Designing an antibody against archaeal ribonuclease P protein component 4

How does an antibody grip a surface crowded with positive charge? This largely helical site on archaeal ribonuclease P protein component 4 mixes a few hydrophobic side chains with flexible lysines and arginines, whose charged tips are costly to take out of water.

The target sequence: MTRRQKKKWIKEIARQQIERLFELAEMVSRTRPLLSDRYIHLAKRIGMRNRVRIPTHLKRRMCKHCGKYLIPGRTCRVRLNGTCVVVTCLACNKQTRYPYYRRQNPPNDRIKHQNRTP

The starting antibody Fv: VH: EVQLVQSGAEVKKPGESLKISCKGSGYTFTSYDIGWVRQMPGKGLEWMGDIYPELDVITYSEKFKVQVTISADKSISTAYLQWSSLKASDTAMYYCARLPSIFADDDEEYEEYWGQGTLVTVSS VL: DIVMTQTPLSLSVTPGQPASISCRSSQSLLDDDGDTNLHWYLQKPGQSPQLLIYKASNRASGVPDRFSGSGSGTDFTLKISRVEAEDVGVYYCSQSLQIPITFGQGTKVEIK

The predicted pose of the binder on its target:
Amino acid sequence: MTRRQKKKWIKEIARQQIERLFELAEMVSRTRPLLSDRYIHLAKRIGMRNRVRIPTHLKRRMCKHCGKYLIPGRTCRVRLNGTCVVVTCLACNKQTRYPYYRRQNPPNDRIKHQNRTP
Amino acid sequence: EVQLVQSGAEVKKPGESLKISCKGSGYTFTSYDIGWVRQMPGKGLEWMGDIYPELDVITYSEKFKVQVTISADKSISTAYLQWSSLKASDTAMYYCARLPSIFADDDEEYEEYWGQGTLVTVSS
Amino acid sequence: DIVMTQTPLSLSVTPGQPASISCRSSQSLLDDDGDTNLHWYLQKPGQSPQLLIYKASNRASGVPDRFSGSGSGTDFTLKISRVEAEDVGVYYCSQSLQIPITFGQGTKVEIK
Repeated sequence: MTRRQKKKWIKEIARQQIERLFELAEMVSRTRPLLSDRYIHLAKRIGMRNRVRIPTHLKRRMCKHCGKYLIPGRTCRVRLNGTCVVVTCLACNKQTRYPYYRRQNPPNDRIKHQNRTP
Repeated sequence: EVQLVQSGAEVKKPGESLKISCKGSGYTFTSYDIGWVRQMPGKGLEWMGDIYPELDVITYSEKFKVQVTISADKSISTAYLQWSSLKASDTAMYYCARLPSIFADDDEEYEEYWGQGTLVTVSS
Repeated sequence: DIVMTQTPLSLSVTPGQPASISCRSSQSLLDDDGDTNLHWYLQKPGQSPQLLIYKASNRASGVPDRFSGSGSGTDFTLKISRVEAEDVGVYYCSQSLQIPITFGQGTKVEIK
């Protein structure tokens, strides 16, 4: 196994650990929100130390400014603003905007998906 | 300052178990591989394996894969090398070493630090 | 496994004179990133090994400039421009290109 192969292997394990930590954060998000936030902080640290990007769909479950786990209606507010989804973190009051588009003929749903689907 | 401090010398009989330790200090323990190297009396260096403590990623030499177990306890910044049943041929000096980060691209992070060694003597 | 062969296995040097140690690998140590995964170590009497040269030609931190490494592919050389009493010990080359990591047999350097 070469140095490049070992780096790739370590990055894959890191990705798996990040994914598991987001699963744990969701599982405890309603009952133990501080523990949920700790899992997210750990996942972010693992990503940084091993140079692994958190997948976009998971990254949007956390506040990029303060690191809180985002729960619509509890720790964040989600609004549609014409062409984008605006997520307001209720812990730090900072906003993140995501592109939103609508298919002209969506199957039975005018708004099919947001980038932040769990 | 980075230091690796190994457990003391051991005198054992064949068939006994043994766990020797390597405690790292002065750096973020989980960010670097800890390797184990054997030196039999009067002989050269042999790489046995290493562990990346952050994720418990362990790599073994095939020669040693079934003979020893490498592990770490992140809470006390300590790596371990362990035998379930020692043989006389396990008599050697054992070193731990902190290897360069696999993510380092430049010279400022290409450093190695070695423990003082643990002499293991196995005699019947 | 990559075999590392050192020559000579023993070397007696008059203080202040140059010394040269050769290391040959059974295959090229050049990786896809352009790095040569060949390293040199010194083990002084009664001490742990210490890194001298990494990636064929780079001096480790704190290593005097009288130590230099050269070579590429399969043939490598460690040179000491002026041997001092503190340079006695056993010198090892190693490769980190492939698992298992392997070492040369060692070259014992002593002062005559």

Heavy-chain residues carry the prefix H:, light-chain residues L:, and target residues none. Numbering is sequential along each chain. All structures and binding effects here come from computer modelling, not measurement. Each mutant is built on, and compared with, the best design so far, the incumbent.

H:Tyr52, in CDR-H2, lies against Ile10 and hydrogen-bonds to Asn50. What happens when we swap H:Tyr52 to Ser?

Result: The swap is predicted to strengthen binding greatly, and this mutant becomes the incumbent. Serine makes no lasting contact, and some polar links elsewhere disappear, but H:Glu54 now reaches Ile46, H:Leu55 reaches Gln17, and H:Thr59 hydrogen-bonds to Lys6. Removing the ring probably lets the loop settle closer.

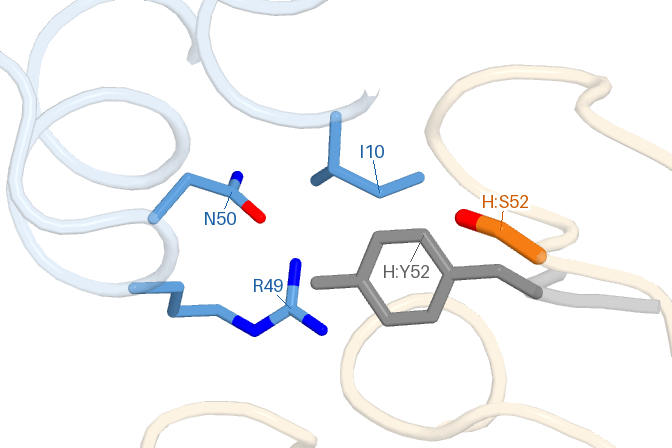
H:Tyr52 to Ser, with the old side chain gray, the new one orange, and target residues Ile10, Arg49 and Asn50 blue. Only one of the repeated predictions is pictured each time, with dashes for its possible hydrogen bonds; a bond that most other predictions lack is treated as absent in the text.

H:Val57 rests on Trp9, Ile10 and Ile13, L:Asp33 pairs with Lys7, and L:Ser96 grazes Arg3. What if we combine H:Val57 to Leu, L:Asp33 to Trp and L:Ser96 to Glu?

Result: This mutant is expected to be a much weaker binder. L:Glu96 forms a salt bridge with Arg3 and L:Trp33 meets Arg4 and Lys8, but the antibody shifts. H:Leu57 moves to Met1 and Lys6, and H:Glu54 loses Ile46 and Arg49. No single swap can be blamed.

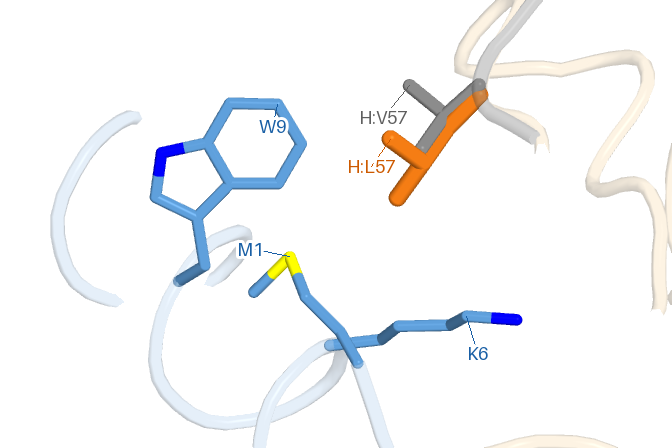
H:Val57 to Leu, superposed, with Met1, Lys6 and Trp9.

In CDR-H3, H:Ile102 lies along Arg3, Lys6 and Lys7, with a backbone hydrogen bond to Arg3. How does H:Ile102 to Tyr fare?

Result: It is predicted to diminish binding sharply. Tyrosine touches the same residues plus Ile10, but the backbone bond moves to Lys7 and the antibody docks differently. The ring may be too bulky for the earlier arrangement.

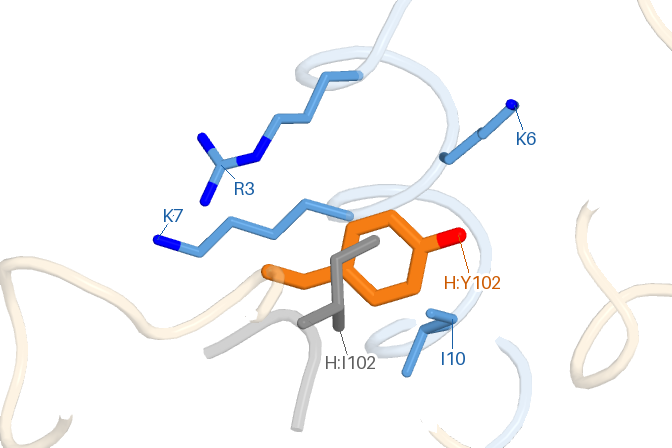
H:Ile102 to Tyr among Arg3, Lys6, Lys7 and Ile10.

L:Asp32, in CDR-L1, forms a salt bridge with Arg4. What follows from L:Asp32 to Tyr?

Result: Binding is predicted to weaken greatly. Tyrosine still lies against Arg4, but the salt bridge is gone and the antibody slides. Packing apparently cannot replace the charge pair.

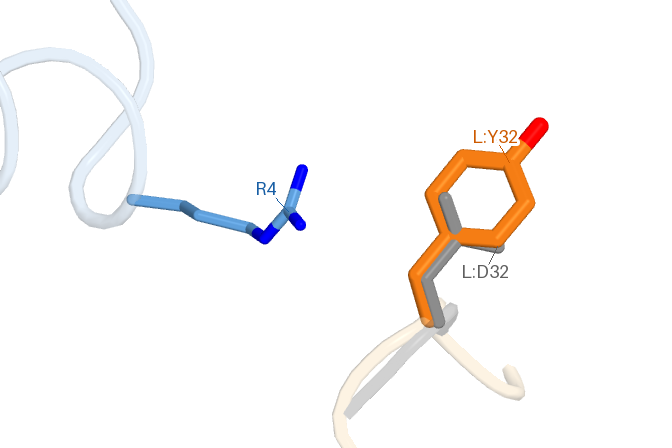
L:Asp32 to Tyr, superposed, beside Arg4.

H:Thr28 brushes Arg45, H:Leu55 contacts Ile13 and Gln17, and L:Ile99 holds Met1 through packing and a backbone hydrogen bond. What about H:Thr28 to Gln, H:Leu55 to Gly and L:Ile99 to Leu together?

Result: We expect a far weaker binder, and the model cannot place it reliably. Glycine could cost both packing and loop rigidity, but its share is unknown.

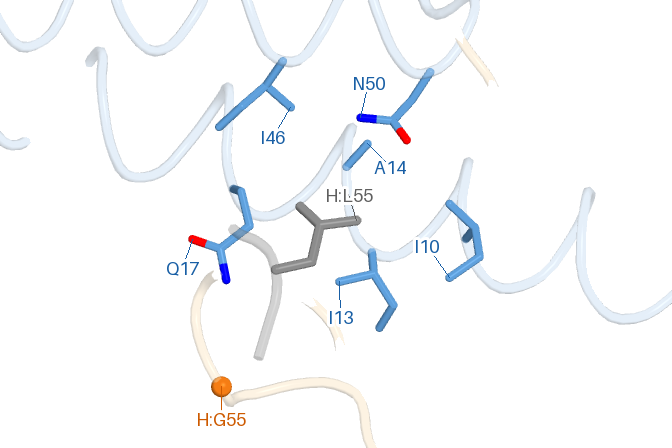
H:Leu55 to Gly, superposed, near Ile13, Ala14 and Gln17.

H:Phe103 nestles among Lys7, Ile10, Lys11, Asn50 and Arg51. What happens if H:Phe103 to Gln joins H:Ile102 to Leu, beside Arg3, Lys6 and Lys7, and L:Ile99 to Phe, beside Met1?

Result: The combination is predicted to diminish binding severely, leaving no trustworthy complex to inspect. Losing the ring at H:103 is a plausible but unisolated cause.

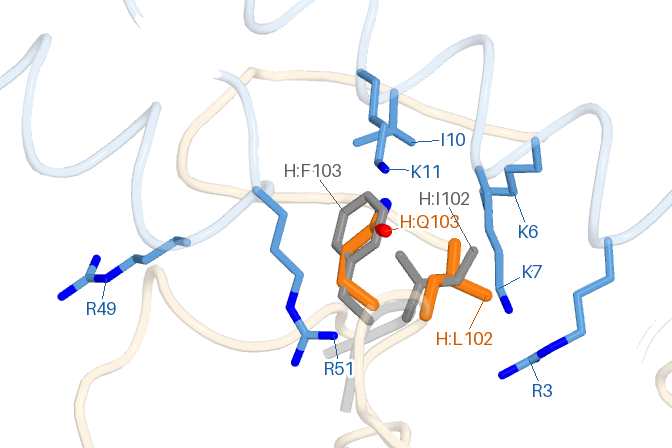
H:Phe103 to Gln and H:Ile102 to Leu, near Arg3, Lys7, Ile10 and Arg51.

H:Ser31 makes a backbone hydrogen bond to Arg49, H:Val57 covers Trp9, Ile10 and Ile13, and L:Asp33 pairs with Lys7. How do H:Ser31 to Asn, H:Val57 to Leu and L:Asp33 to Thr perform?

Result: They are predicted to weaken binding. Asparagine still bonds to Arg49, but leucine misses Ile13, threonine gives up Lys7, and H:Leu55 leaves Gln17. Poorer packing, the lost charge pair, or both may be responsible.

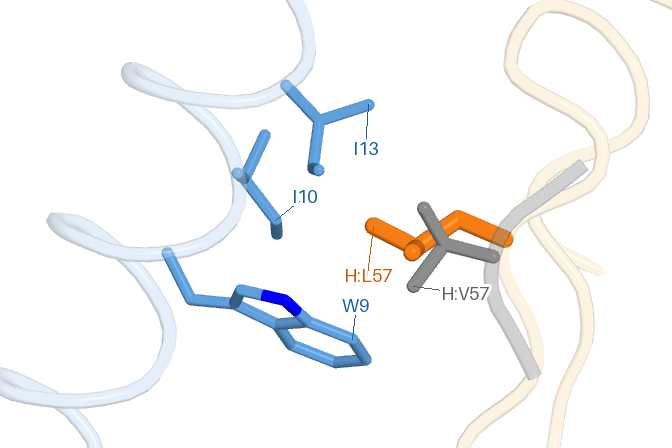
H:Val57 to Leu with Trp9, Ile10 and Ile13.

L:Ser96, in CDR-L3, only skims Arg3. What does L:Ser96 to Leu do?

Result: The mutant is expected to be a much weaker binder, with no dependable docking. A branched, oily side chain may fit poorly beside arginine's charged tip.

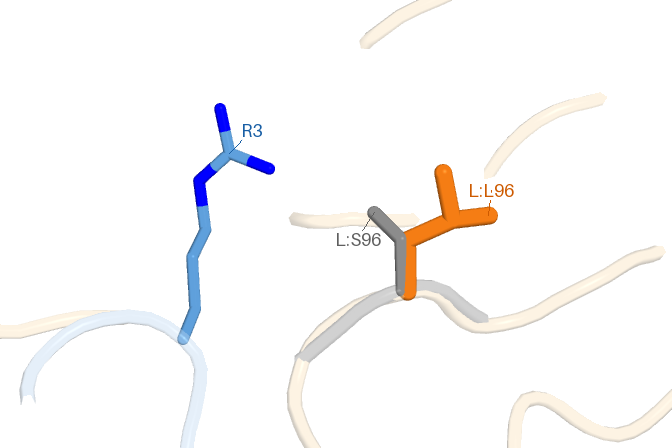
L:Ser96 to Leu, superposed, beside Arg3.

H:Thr59 hydrogen-bonds to Lys6. What would you expect from H:Thr59 to Asp?

Result: It is predicted to weaken binding greatly, despite offering lysine an opposite charge. The modelled complex is too uncertain for its contacts to explain why.

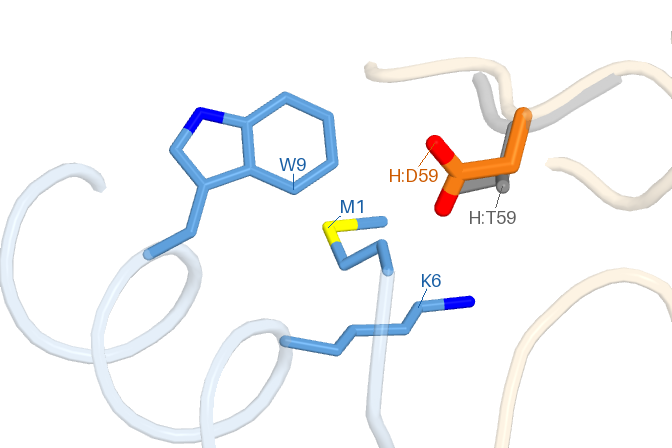
H:Thr59 to Asp, superposed, with Met1, Lys6 and Trp9.

H:Ile102 lines Arg3, Lys6 and Lys7, H:Glu109 has no regular target partner, and L:Gln98 touches Thr2. What comes of H:Ile102 to Leu, H:Glu109 to Pro and L:Gln98 to His?

Result: Predicted binding is essentially unchanged, so the incumbent stays. Leucine keeps the packing without the backbone bond to Arg3, proline stays clear of the target, and histidine grazes Met1 and Thr2. Leucine seems an acceptable stand-in here.

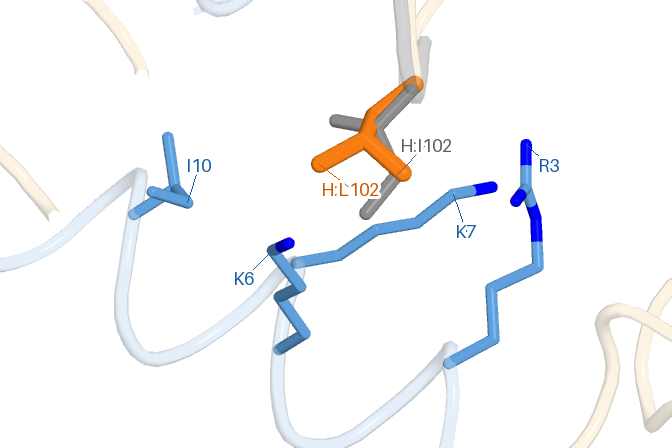
H:Ile102 to Leu among Arg3, Lys6, Lys7 and Ile10.

Return to the ring seated among Lys7, Ile10, Lys11, Asn50 and Arg51. What does adding a hydroxyl, H:Phe103 to Tyr, change?

Result: This is predicted to diminish binding steeply. Tyrosine hydrogen-bonds to Asn50 but leaves Lys7 and Ile10, and the displaced antibody loses the bridge from H:Glu54 to Arg49. The niche probably cannot house a polar tip without rearranging.

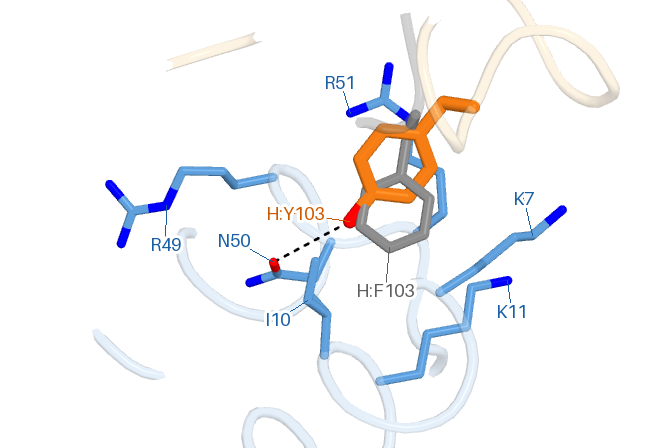
H:Phe103 to Tyr, near Lys7, Ile10, Lys11, Asn50 and Arg51.

L:Asn37 and L:Ser96 scarcely reach Arg3, while H:Ile102 lies against it, Lys6 and Lys7. What if we make H:Ile102 to Leu, L:Asn37 to Trp and L:Ser96 to Asp?

Result: The trio is predicted to boost binding, and all three swaps enter the incumbent. Tryptophan lies against Arg3, aspartate forms a salt bridge with it, and leucine preserves the packing, although L:Asp33 releases Lys7 and L:Gln98 releases Thr2. Enclosing Arg3 is the likely gain, but the credit belongs to the set.

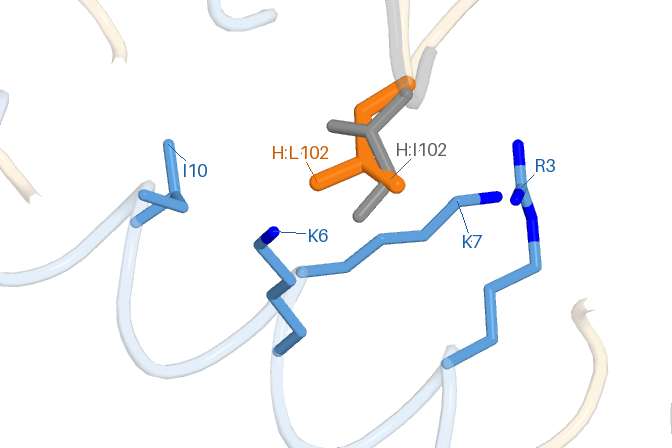
H:Ile102 to Leu with Arg3, Lys6, Lys7 and Ile10.

H:Asp33, in CDR-H1, now has no persistent target contact. How does H:Asp33 to Ser turn out?

Result: Binding is predicted to stay about level, and the swap is not kept. Serine also finds no partner, which may explain the indifference, even though H:Ser31 loses Arg49.

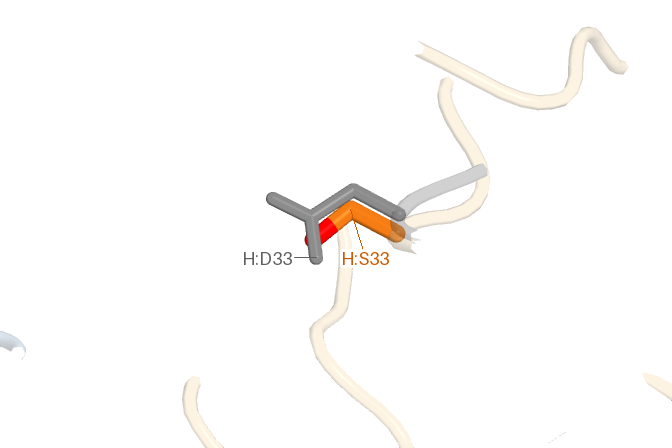
A close view of H:Asp33 to Ser.

L:Asp96 pairs with Arg3. What is the effect of L:Asp96 to Pro?

Result: A much weaker binder is expected. The bridge vanishes and the antibody shifts, with H:Asp33 picking up Arg3 and Lys6 while H:Glu54 leaves Ile46. Both the missing charge and proline's constrained backbone could matter.

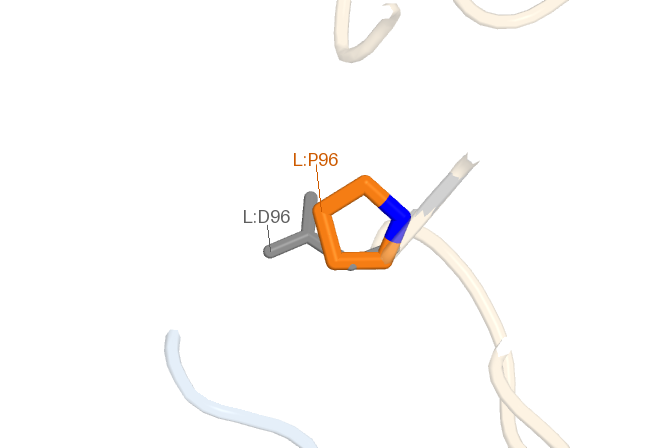
L:Asp96 to Pro, superposed.

H:Leu55 now sits against Ala14 and Gln17, with a backbone hydrogen bond to the latter. Where does H:Leu55 to His lead?

Result: The swap is predicted to weaken binding substantially. Histidine lands on Trp9 and Ile10 as the antibody moves, and H:Ser31 and H:Glu54 lose Arg49 and Ile46 respectively. A polar ring seems ill suited to leucine's seat.

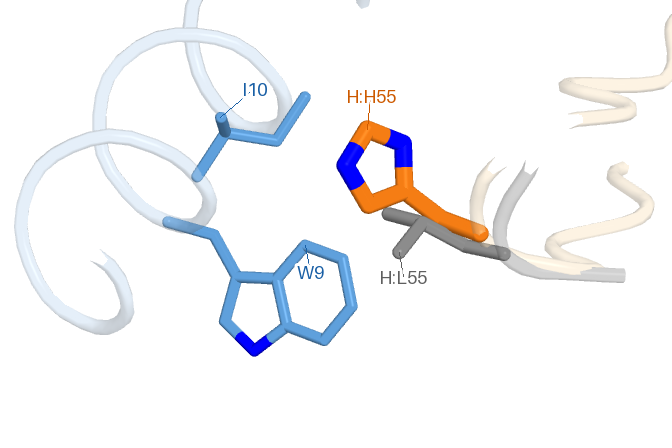
H:Leu55 to His, superposed, with Trp9 and Ile10.

The best design therefore carries H:Tyr52 to Ser, H:Ile102 to Leu, L:Asn37 to Trp and L:Ser96 to Asp. It is expected to be a far stronger binder than the start, with moderate confidence in the modelled interface.

Its sequence: VH: EVQLVQSGAEVKKPGESLKISCKGSGYTFTSYDIGWVRQMPGKGLEWMGDISPELDVITYSEKFKVQVTISADKSISTAYLQWSSLKASDTAMYYCARLPSLFADDDEEYEEYWGQGTLVTVSS VL: DIVMTQTPLSLSVTPGQPASISCRSSQSLLDDDGDTWLHWYLQKPGQSPQLLIYKASNRASGVPDRFSGSGSGTDFTLKISRVEAEDVGVYYCSQDLQIPITFGQGTKVEIK

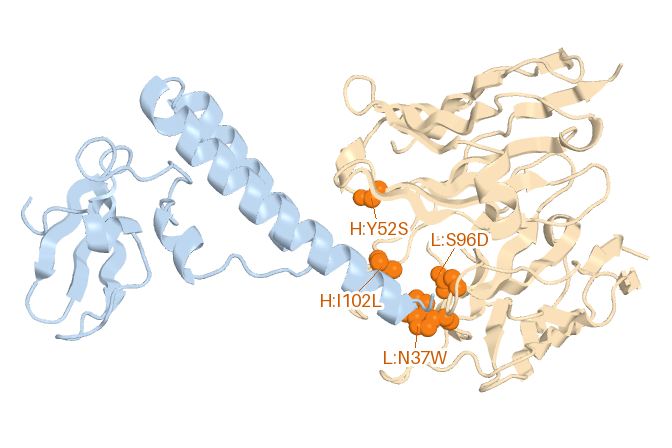
The final complex, with the target pale blue, the antibody pale orange, and changed side chains as orange spheres.

What, then, does this target want? The predictions favor precisely placed acids: L:Asp96 at Arg3, L:Asp32 at Arg4, H:Asp50 at Lys6 and H:Glu54 at Arg49, though the heavy-chain pair is untested by swaps. They also favor nonpolar packing from H:Leu55, H:Val57, H:Phe103 and leucine or isoleucine at H:102, with small serine at H:52. L:Trp37 flanks Arg3, and L:Ile99 holds Met1.

The predictions disfavor tyrosine at H:102, H:103 or L:32, histidine at H:55, and leucine or proline at L:96. Charge alone is no guarantee, since beside Lys6 they prefer neutral H:Thr59 to aspartate.